# Refining a minibinder against a Staphylococcus ketopantoate reductase

A leucine lies on a strand near a pair of glycines, whose lack of side chains leaves their backbone open to a partner. This patch belongs to our target, a ketopantoate reductase family protein from Staphylococcus, and a 74-residue minibinder meets it with its second and third helices.

The target sequence, which may be one domain of the protein: MLIYGAGVQGQFLAHALNTKDNDITMFARGKTLEHLNQKGLKLQHSLQRKTTNEHITTISTLSEHDIYDVIFVTMKYSDFYNVVPTLAQNKSENIIFIGNNMNPKLLQSTLTQQSNHLKHITFGFLMTGGSREASHTNILRFNAGELKVGNMHGEITFSDKLNSIF

The starting binder: HDDDEDDDRLLRRAVRLARRHPDDYDDFADYVDYVRRYRRQVDDDDDDARRELRQRMRFLRRYFRFILRRLRRQ

Modelled complex:
């Protein structure tokens, strides 16, 4: 699984999915990439009053042949169209956009039109907030966290895994 | 109604906070905008949607306090 984005949402999602049965990779660049490589995924869970620190594999580029069973796009909503060309050229088939998306049909059609490969596109919302600091990321979440995925038939090949995590 | 007025007040405060700190709390601003749009679309007769809205408003209040606490530390 690839987490495409290393902001607050991406960091929590990587933590939530980081189990012994999953191989989690994060896409990160710049200072965030350096921090993850040097200090790991260090989270302070505000309402749970606990700290976690985990090793997470990182990448800084996504090529056509870097195939993942699912890609979670966790960037800001306003950046979703900026990453469409990269996702379209990549051979991974299952794409889940996480965030506030006002026009999911337009995003879906835009990605499908540019893709040379079959895409199963799903939309979700992660009820998580937080803030990044120099040494760690603060996470605000209720309970274990909550990922709401759209009611998609047969297009979500990964839905049973997602449900088992939350 | 009183609950609607409390929600309106929270949303107005949250919008103002997000606008004062546009670069620091982009995820908060996105969440505020999402909740505002969701609230406009909820049918009063749809019990599941109203329950979901209440949950999102509860999270917004906690997120708003979380941001305020961080600002006081600065």

The leucine is target L140, and the glycines are G129 and G130. Binder helix 3 lies across them, while helix 2 reaches target K76, N100, M102 and F125. All structures and outcomes here are computed, not measured. Each step mutates the parent, the best design so far, and its mutations carry forward only if the calculation favors the result.

## Step 1: Y25F, Y31H and R62V

Binder Y25 sits in a loop with no lasting target contact. Y31, in helix 2, rests against target F125, and R62, in helix 3, against target F142.

The calculation favors the trio, which becomes the parent. H31 keeps the F125 contact, F25 stays uninvolved, and V62 touches target L140 as well as F142, although binder D26 loses its salt bridge to target K76. Valine plausibly suits these nonpolar neighbors better than arginine, but no single mutation can take the credit.

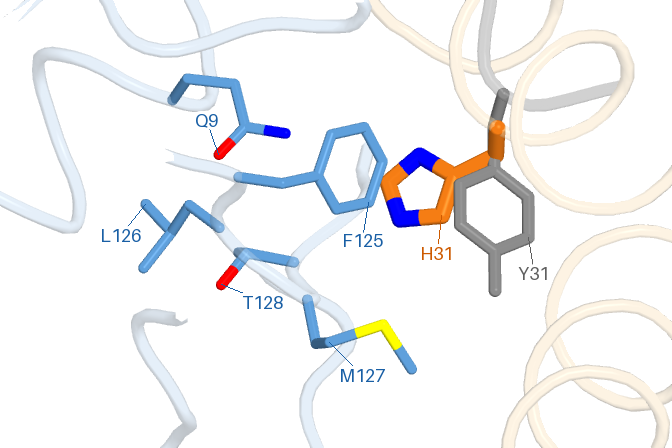
Y31H near target F125 and M127, with the old side chain in gray, the new one in orange and target residues in blue. Throughout, dashed lines are the polar contacts of just the one model drawn; the discussion ignores those that don't recur across predictions.

## Step 2: R37F

From helix 2, R37 hydrogen bonds to target N100 and the backbone of N101, and leans on M102.

The variant is rated about level with the parent, which stays. F37 retains only the M102 contact, while binder Q55 gains a hydrogen bond to target K148 and binder R58 reaches target F142. Either the arginine's bonds add little, or these gains offset their loss.

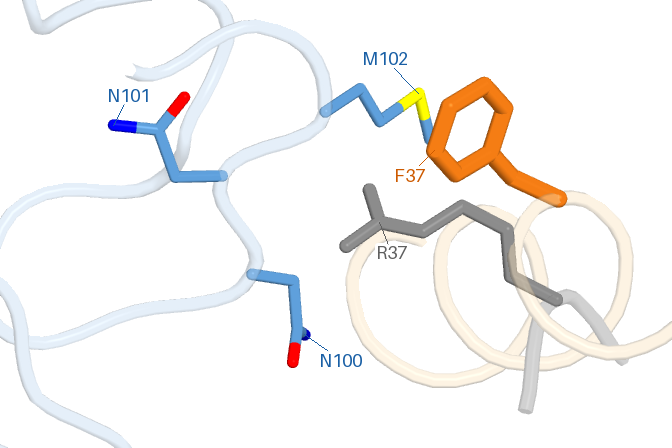
R37F beside target N100, N101 and M102.

## Step 3: F25W, D26M and F66M

Loop residue F25 has no steady partner, and D26 in helix 2 only grazes target K76. In helix 3, F66 covers target G130, S131, N138 and L140.

This combination is disfavored and set aside. W25 reaches target S131 and M26 settles against K76, but M66 keeps only G130 and L140. Trading a broad ring for a flexible chain may cost more than the new contacts return.

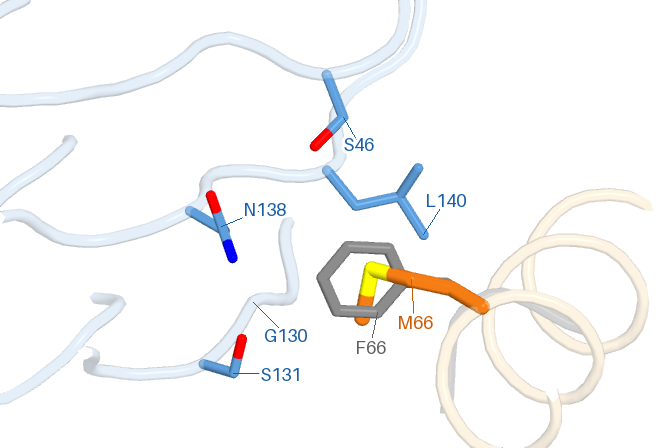
F66M with target G130, S131, N138 and L140.

## Step 4: V62I, Y63S and F66Y

All three mutations fall in helix 3. V62 touches target L140 and F142, Y63 lies on target G129 and L140 and hydrogen bonds to the G130 backbone, and F66 covers the adjoining patch.

The calculation strongly disfavors the variant. I62 keeps valine's partners, but S63 scarcely reaches target L140, and Y66 loses S131 and N138. Binder R37 also loses its bond to target N100. Poorer coverage of the target strands is the likely cause, though the mutations' shares cannot be separated.

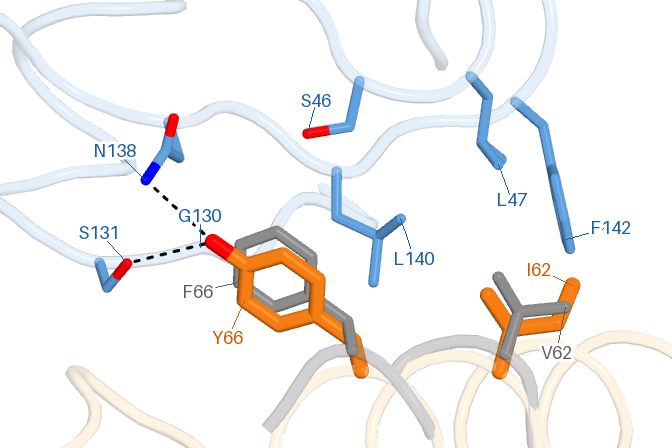
F66Y and V62I with target G130, S131, N138, L140 and F142.

## Step 5: Q55K and V62W

In the parent, Q55 of helix 3 hydrogen bonds to target E146, and V62 sits against target L140 and F142.

Neither design is clearly preferred, so the parent remains. K55 forms a salt bridge with E146 but also approaches the positive target K148, while W62 exchanges L140 for target L47. Each mutation appears to pair a gain with a loss.

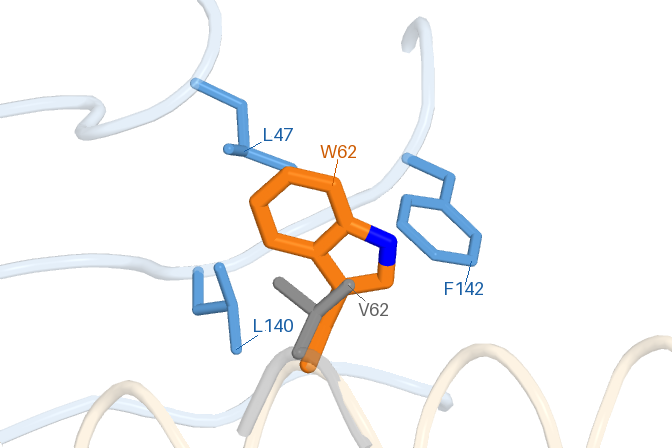
V62W among target L47, L140 and F142.

## Step 6: F59L and F66D

F59, in helix 3, nestles among target M127, T128, L140 and F142. Two turns along, F66 spans target G130, S131, N138 and L140.

The pair is heavily disfavored. The binder can no longer be placed reliably on the target, so its new contacts are unknown. Shrinking one aromatic side chain and replacing another with a charge probably removes much of the nonpolar packing.

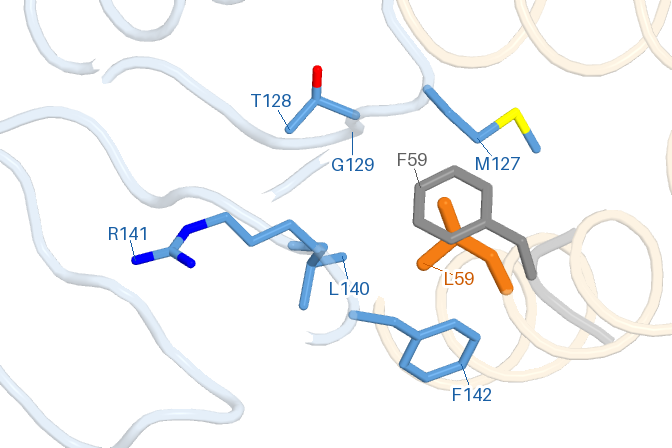
F59L shown with target M127, T128, L140 and F142.

## Step 7: D33N and F59W

D33 in helix 2 makes only glancing contact with target N100, whereas F59 is well engaged with target M127, T128, L140 and F142.

The calculation disfavors this pair. N33 remains marginal, W59 adds target G129 and R141, and binder D26 regains its salt bridge to target K76. These contacts do not explain the decline. Tryptophan may be too bulky, but its effect is not isolated.

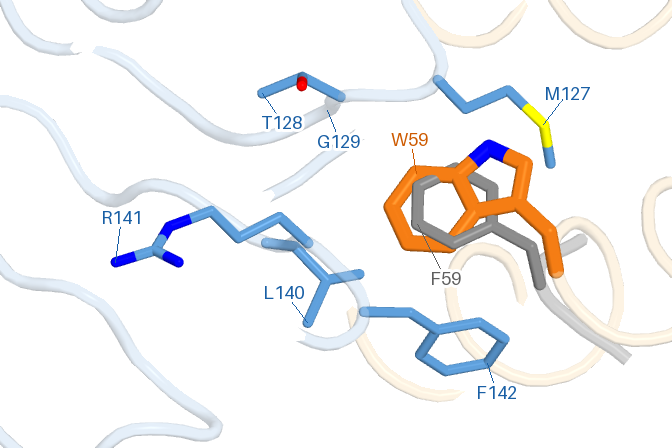
F59W with target M127, G129, L140, R141 and F142.

## Step 8: E52M

E52, in helix 3, forms a salt bridge with target K148.

The result is essentially unchanged, and the mutation is not kept. M52 lies along K148, and the salt bridge between binder D26 and target K76 reappears. Lysine offers a hydrocarbon stem as well as a charge, so nonpolar contact may substitute for the ion pair.

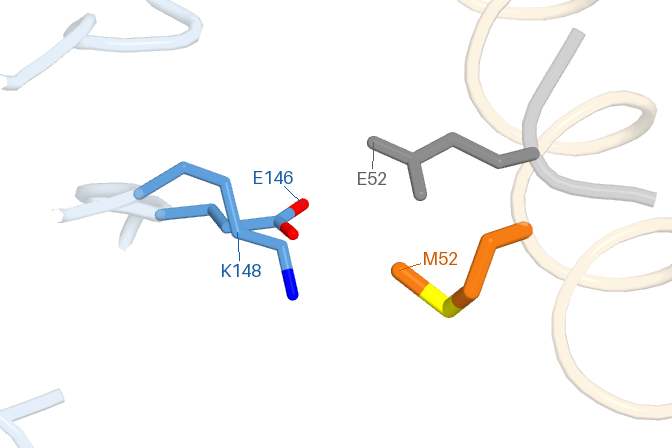
E52M near target E146 and K148.

## Step 9: Y63L

Binder Y63 rests on target G129 and L140 and hydrogen bonds to the backbone of G130.

Leucine is disfavored by the calculation. L63 still touches G129 and L140, but its side chain cannot make the hydrogen bond, and binder R37 loses its bond to target N100. Nonpolar bulk alone seems insufficient here: the glycine stretch may prefer a flat ring, a hydroxyl or both.

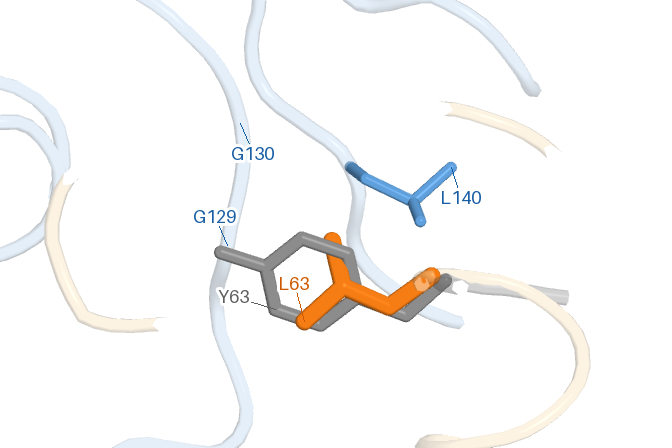
Y63L against target G129, G130 and L140.

## Step 10: D26Y and R70Q

D26 of helix 2 just brushes target K76. Near the end of helix 3, R70 contacts target S131 and forms a salt bridge with E133.

Favored by the calculation, this variant becomes the parent. Y26 lies against target M75 and K76, and Q70 gives up the salt bridge but hydrogen bonds to S131. Helix 2 also engages more fully, with D30 bonding to the backbone of target N100, H31 reaching target M127, and R37 resting on N100. Better seating of that helix may explain the gain, though either mutation could contribute.

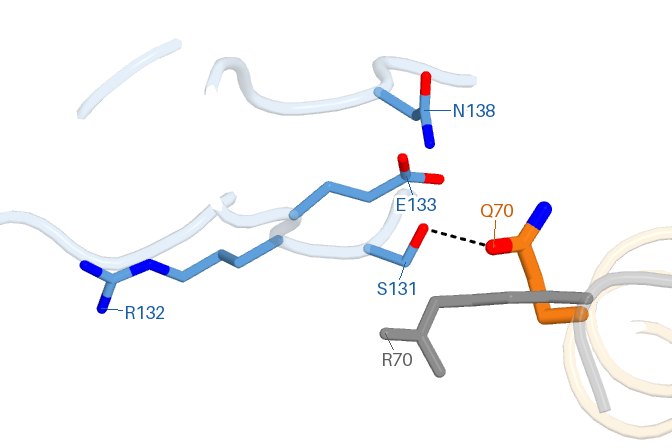
R70Q beside target S131 and E133.

## Step 11: Y26R

The newly installed Y26 lays its side chain against target M75 and K76.

The calculation disfavors arginine, and tyrosine stays. R26 still touches K76 but loses M75 and brings two positive charges together. Binder D23 loses a salt bridge to K76, and the D30 bond and R37 packing at target N100 disappear, although binder H31 gains a bond to the backbone of target T128. Repulsion and loss of the ring are both plausible causes.

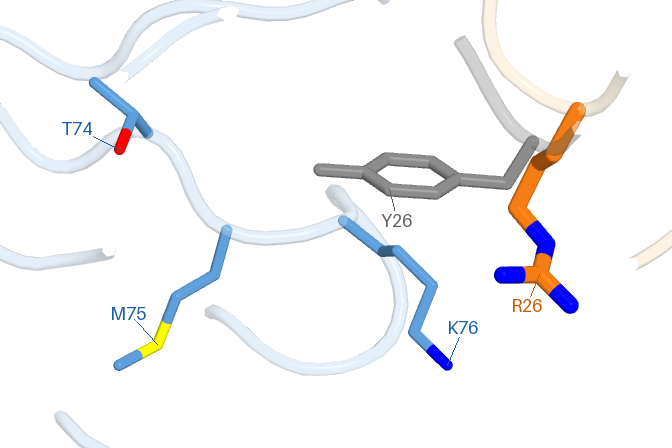
Y26R next to target M75 and K76.

## Step 12: D27Q, Y34H and F59L

In helix 2, D27 touches target Q9, and Y34 touches target N100 and F125. In helix 3, F59 contacts target M127, T128, L140, R141 and F142.

The set is disfavored by a wide margin, and no trustworthy arrangement of the complex emerges. F59L also features in step 6, which makes it a suspect, but it is never tested alone. Disturbing both helices at once may compound the damage.

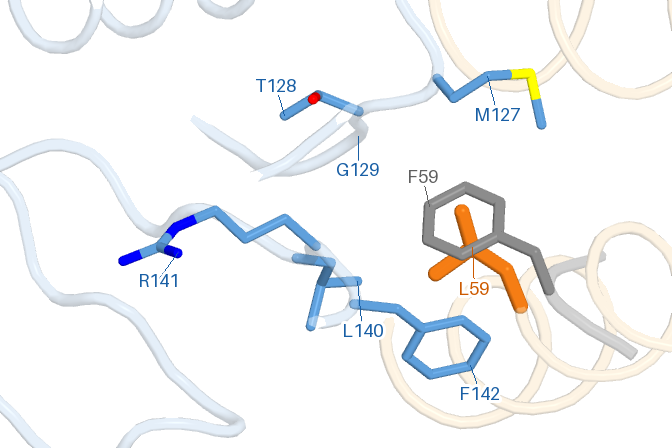
F59L with target M127, T128, L140, R141 and F142.

## Step 13: D27E

Binder D27 contacts Q9 on a target helix, and glutamate extends the same charge by one carbon.

The calculation is indifferent, so D27 stays. E27 reaches target V8 as well as Q9, while the D30 hydrogen bond and R37 packing at target N100 are lost. The longer reach may merely trade one contact for another.

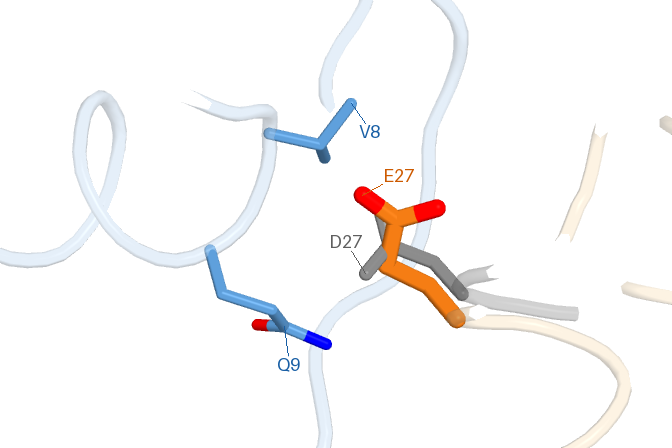
D27E beside target V8 and Q9.

## Step 14: R37K

Binder R37 lies against target N100 and M102, with hydrogen bonds to N100 and the N101 backbone.

Lysine fares about the same and is not adopted. K37 keeps the charge but only skims N100 and N101. As in step 2, the arginine's bonds appear to matter less than the structure suggests.

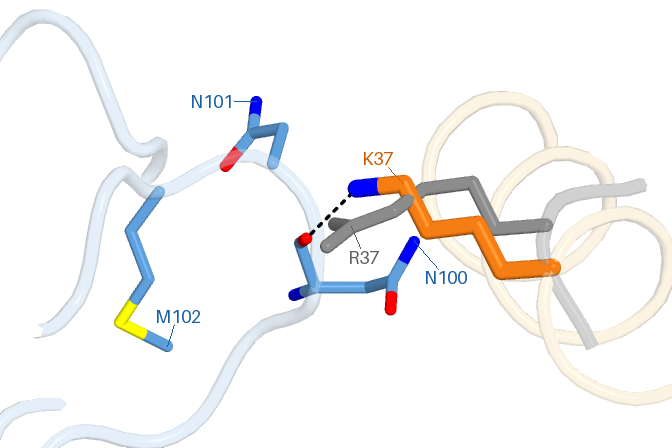
R37K with target N100, N101 and M102.

## Step 15: R56Y and V62A

R56, in helix 3, touches target M127 and sits near the like-charged target K148. V62 contacts target L140 and F142.

No clear preference emerges, and the parent stands. Y56 rests on M127 and K148 without the charge conflict, while the smaller A62 loses L140. A gain and a loss may cancel, or both mutations may be nearly neutral.

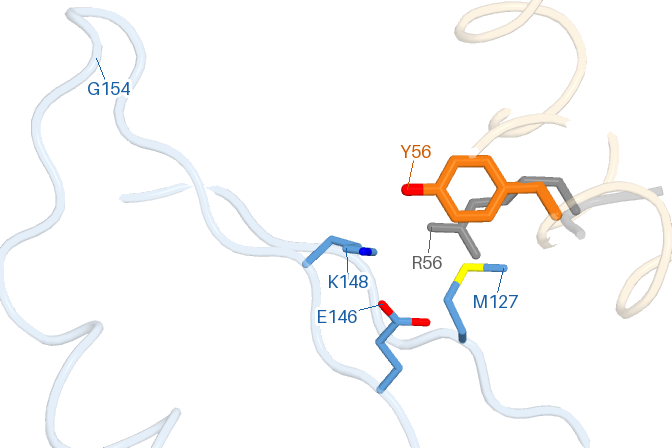
R56Y near target M127, E146 and K148.

## Step 16: R37H

Histidine replaces the arginine that links helix 2 to the target loop at N100, N101 and M102.

The calculation rates the two about equally, leaving the parent in place. H37 retains just a faint contact with N100. With phenylalanine, lysine and histidine all tolerated, this position probably contributes little to predicted affinity.

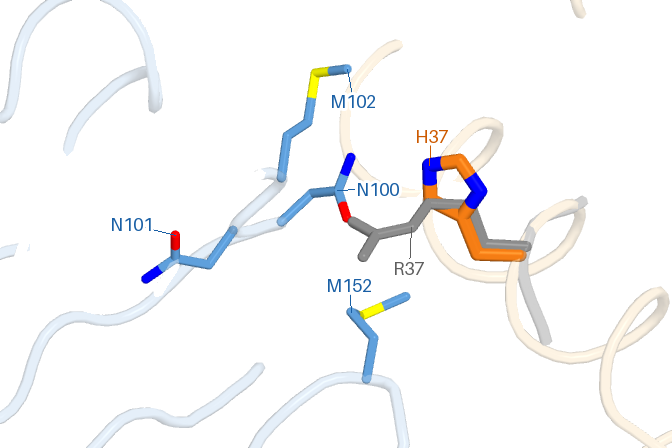
R37H beside target N100, N101 and M102.

## Step 17: R56Q

Binder R56 leans on target M127 while holding its positive charge close to target K148.

The calculation favors glutamine, giving a new parent. Q56 keeps M127, and binder Y26 gains a hydrogen bond to the backbone of target Y77, although the D23 salt bridge to target K76 and R37 packing at target N100 are lost. Relief of repulsion is the likely benefit. Tyrosine also removes the charge in step 15, where its bulk or the accompanying V62A may mask the effect.

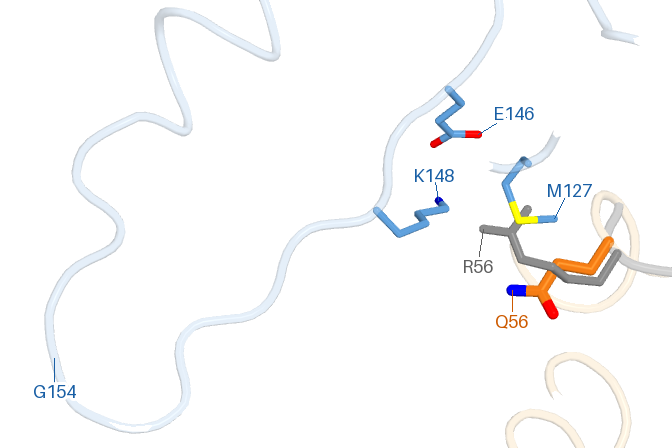
R56Q with target M127, E146 and K148.

## Step 18: R37N, Q55P and Q56G

R37 bonds to target N100 and N101 and touches M102. In helix 3, Q55 lightly brushes target F142, and Q56 rests on target M127.

These mutations are disfavored and dropped. N37 keeps only the N100 bond, while P55 and G56 hardly reach M127. Among other shifts, binder V62 loses target L47, and Y63 regains a bond to target G130. Adjacent proline and glycine probably destabilize helix 3, since proline lacks a backbone amide hydrogen and glycine is unusually flexible.

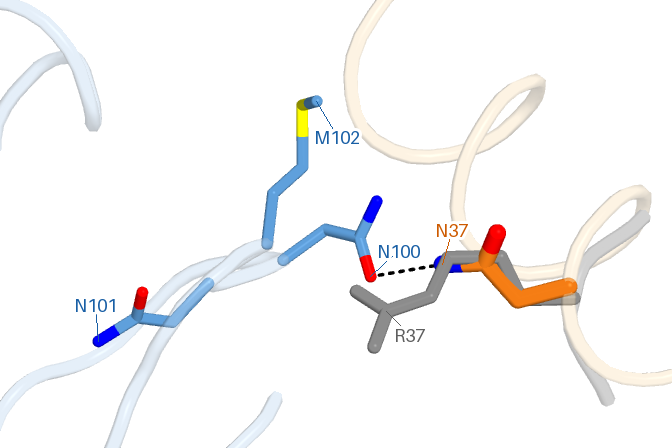
R37N near target N100, N101 and M102.

## The resulting design

The best design comes from step 17 and carries Y25F, D26Y, Y31H, R56Q, R62V and R70Q. The calculation strongly favors it over the start and predicts its interface with confidence.

Its sequence: HDDDEDDDRLLRRAVRLARRHPDDFYDFADHVDYVRRYRRQVDDDDDDARRELRQQMRFLRVYFRFILRQLRRQ

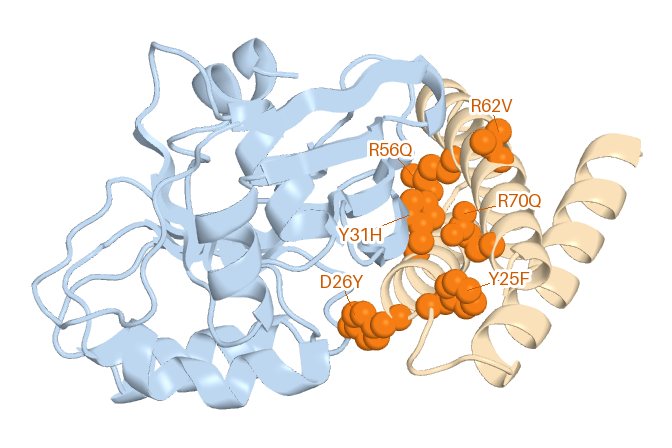
The whole final complex, with the target in pale blue, the binder in pale orange and side chains that differ from the start as orange spheres.

## What this target wants from a binder

The predictions favor an aromatic core on binder helix 3, gathered around target L140. F59 fits between target M127 and F142, Y63 lies over G129, and F66 covers G130, S131 and N138. Every variant that alters this core is disfavored, although only Y63 is tested alone. Its hydrogen bond to G130 is absent from the final model, so its ring may matter most.

Around the core, the favored designs replace charges with neutral side chains: tyrosine at binder position 26 against target K76, glutamine at 56 near target K148, valine at 62 beside target F142, and glutamine at 70 bonding to target S131. On helix 2, H31 and Y34 supply rings against target F125. Binder positions 27, 37, 52 and 62 appear to tolerate some variety.

The predictions argue against shrinking or charging the core aromatics, and possibly against enlarging F59. They also favor keeping positive side chains at 26 and 56 away from the target's lysines, and probably keeping proline and glycine out of helix 3.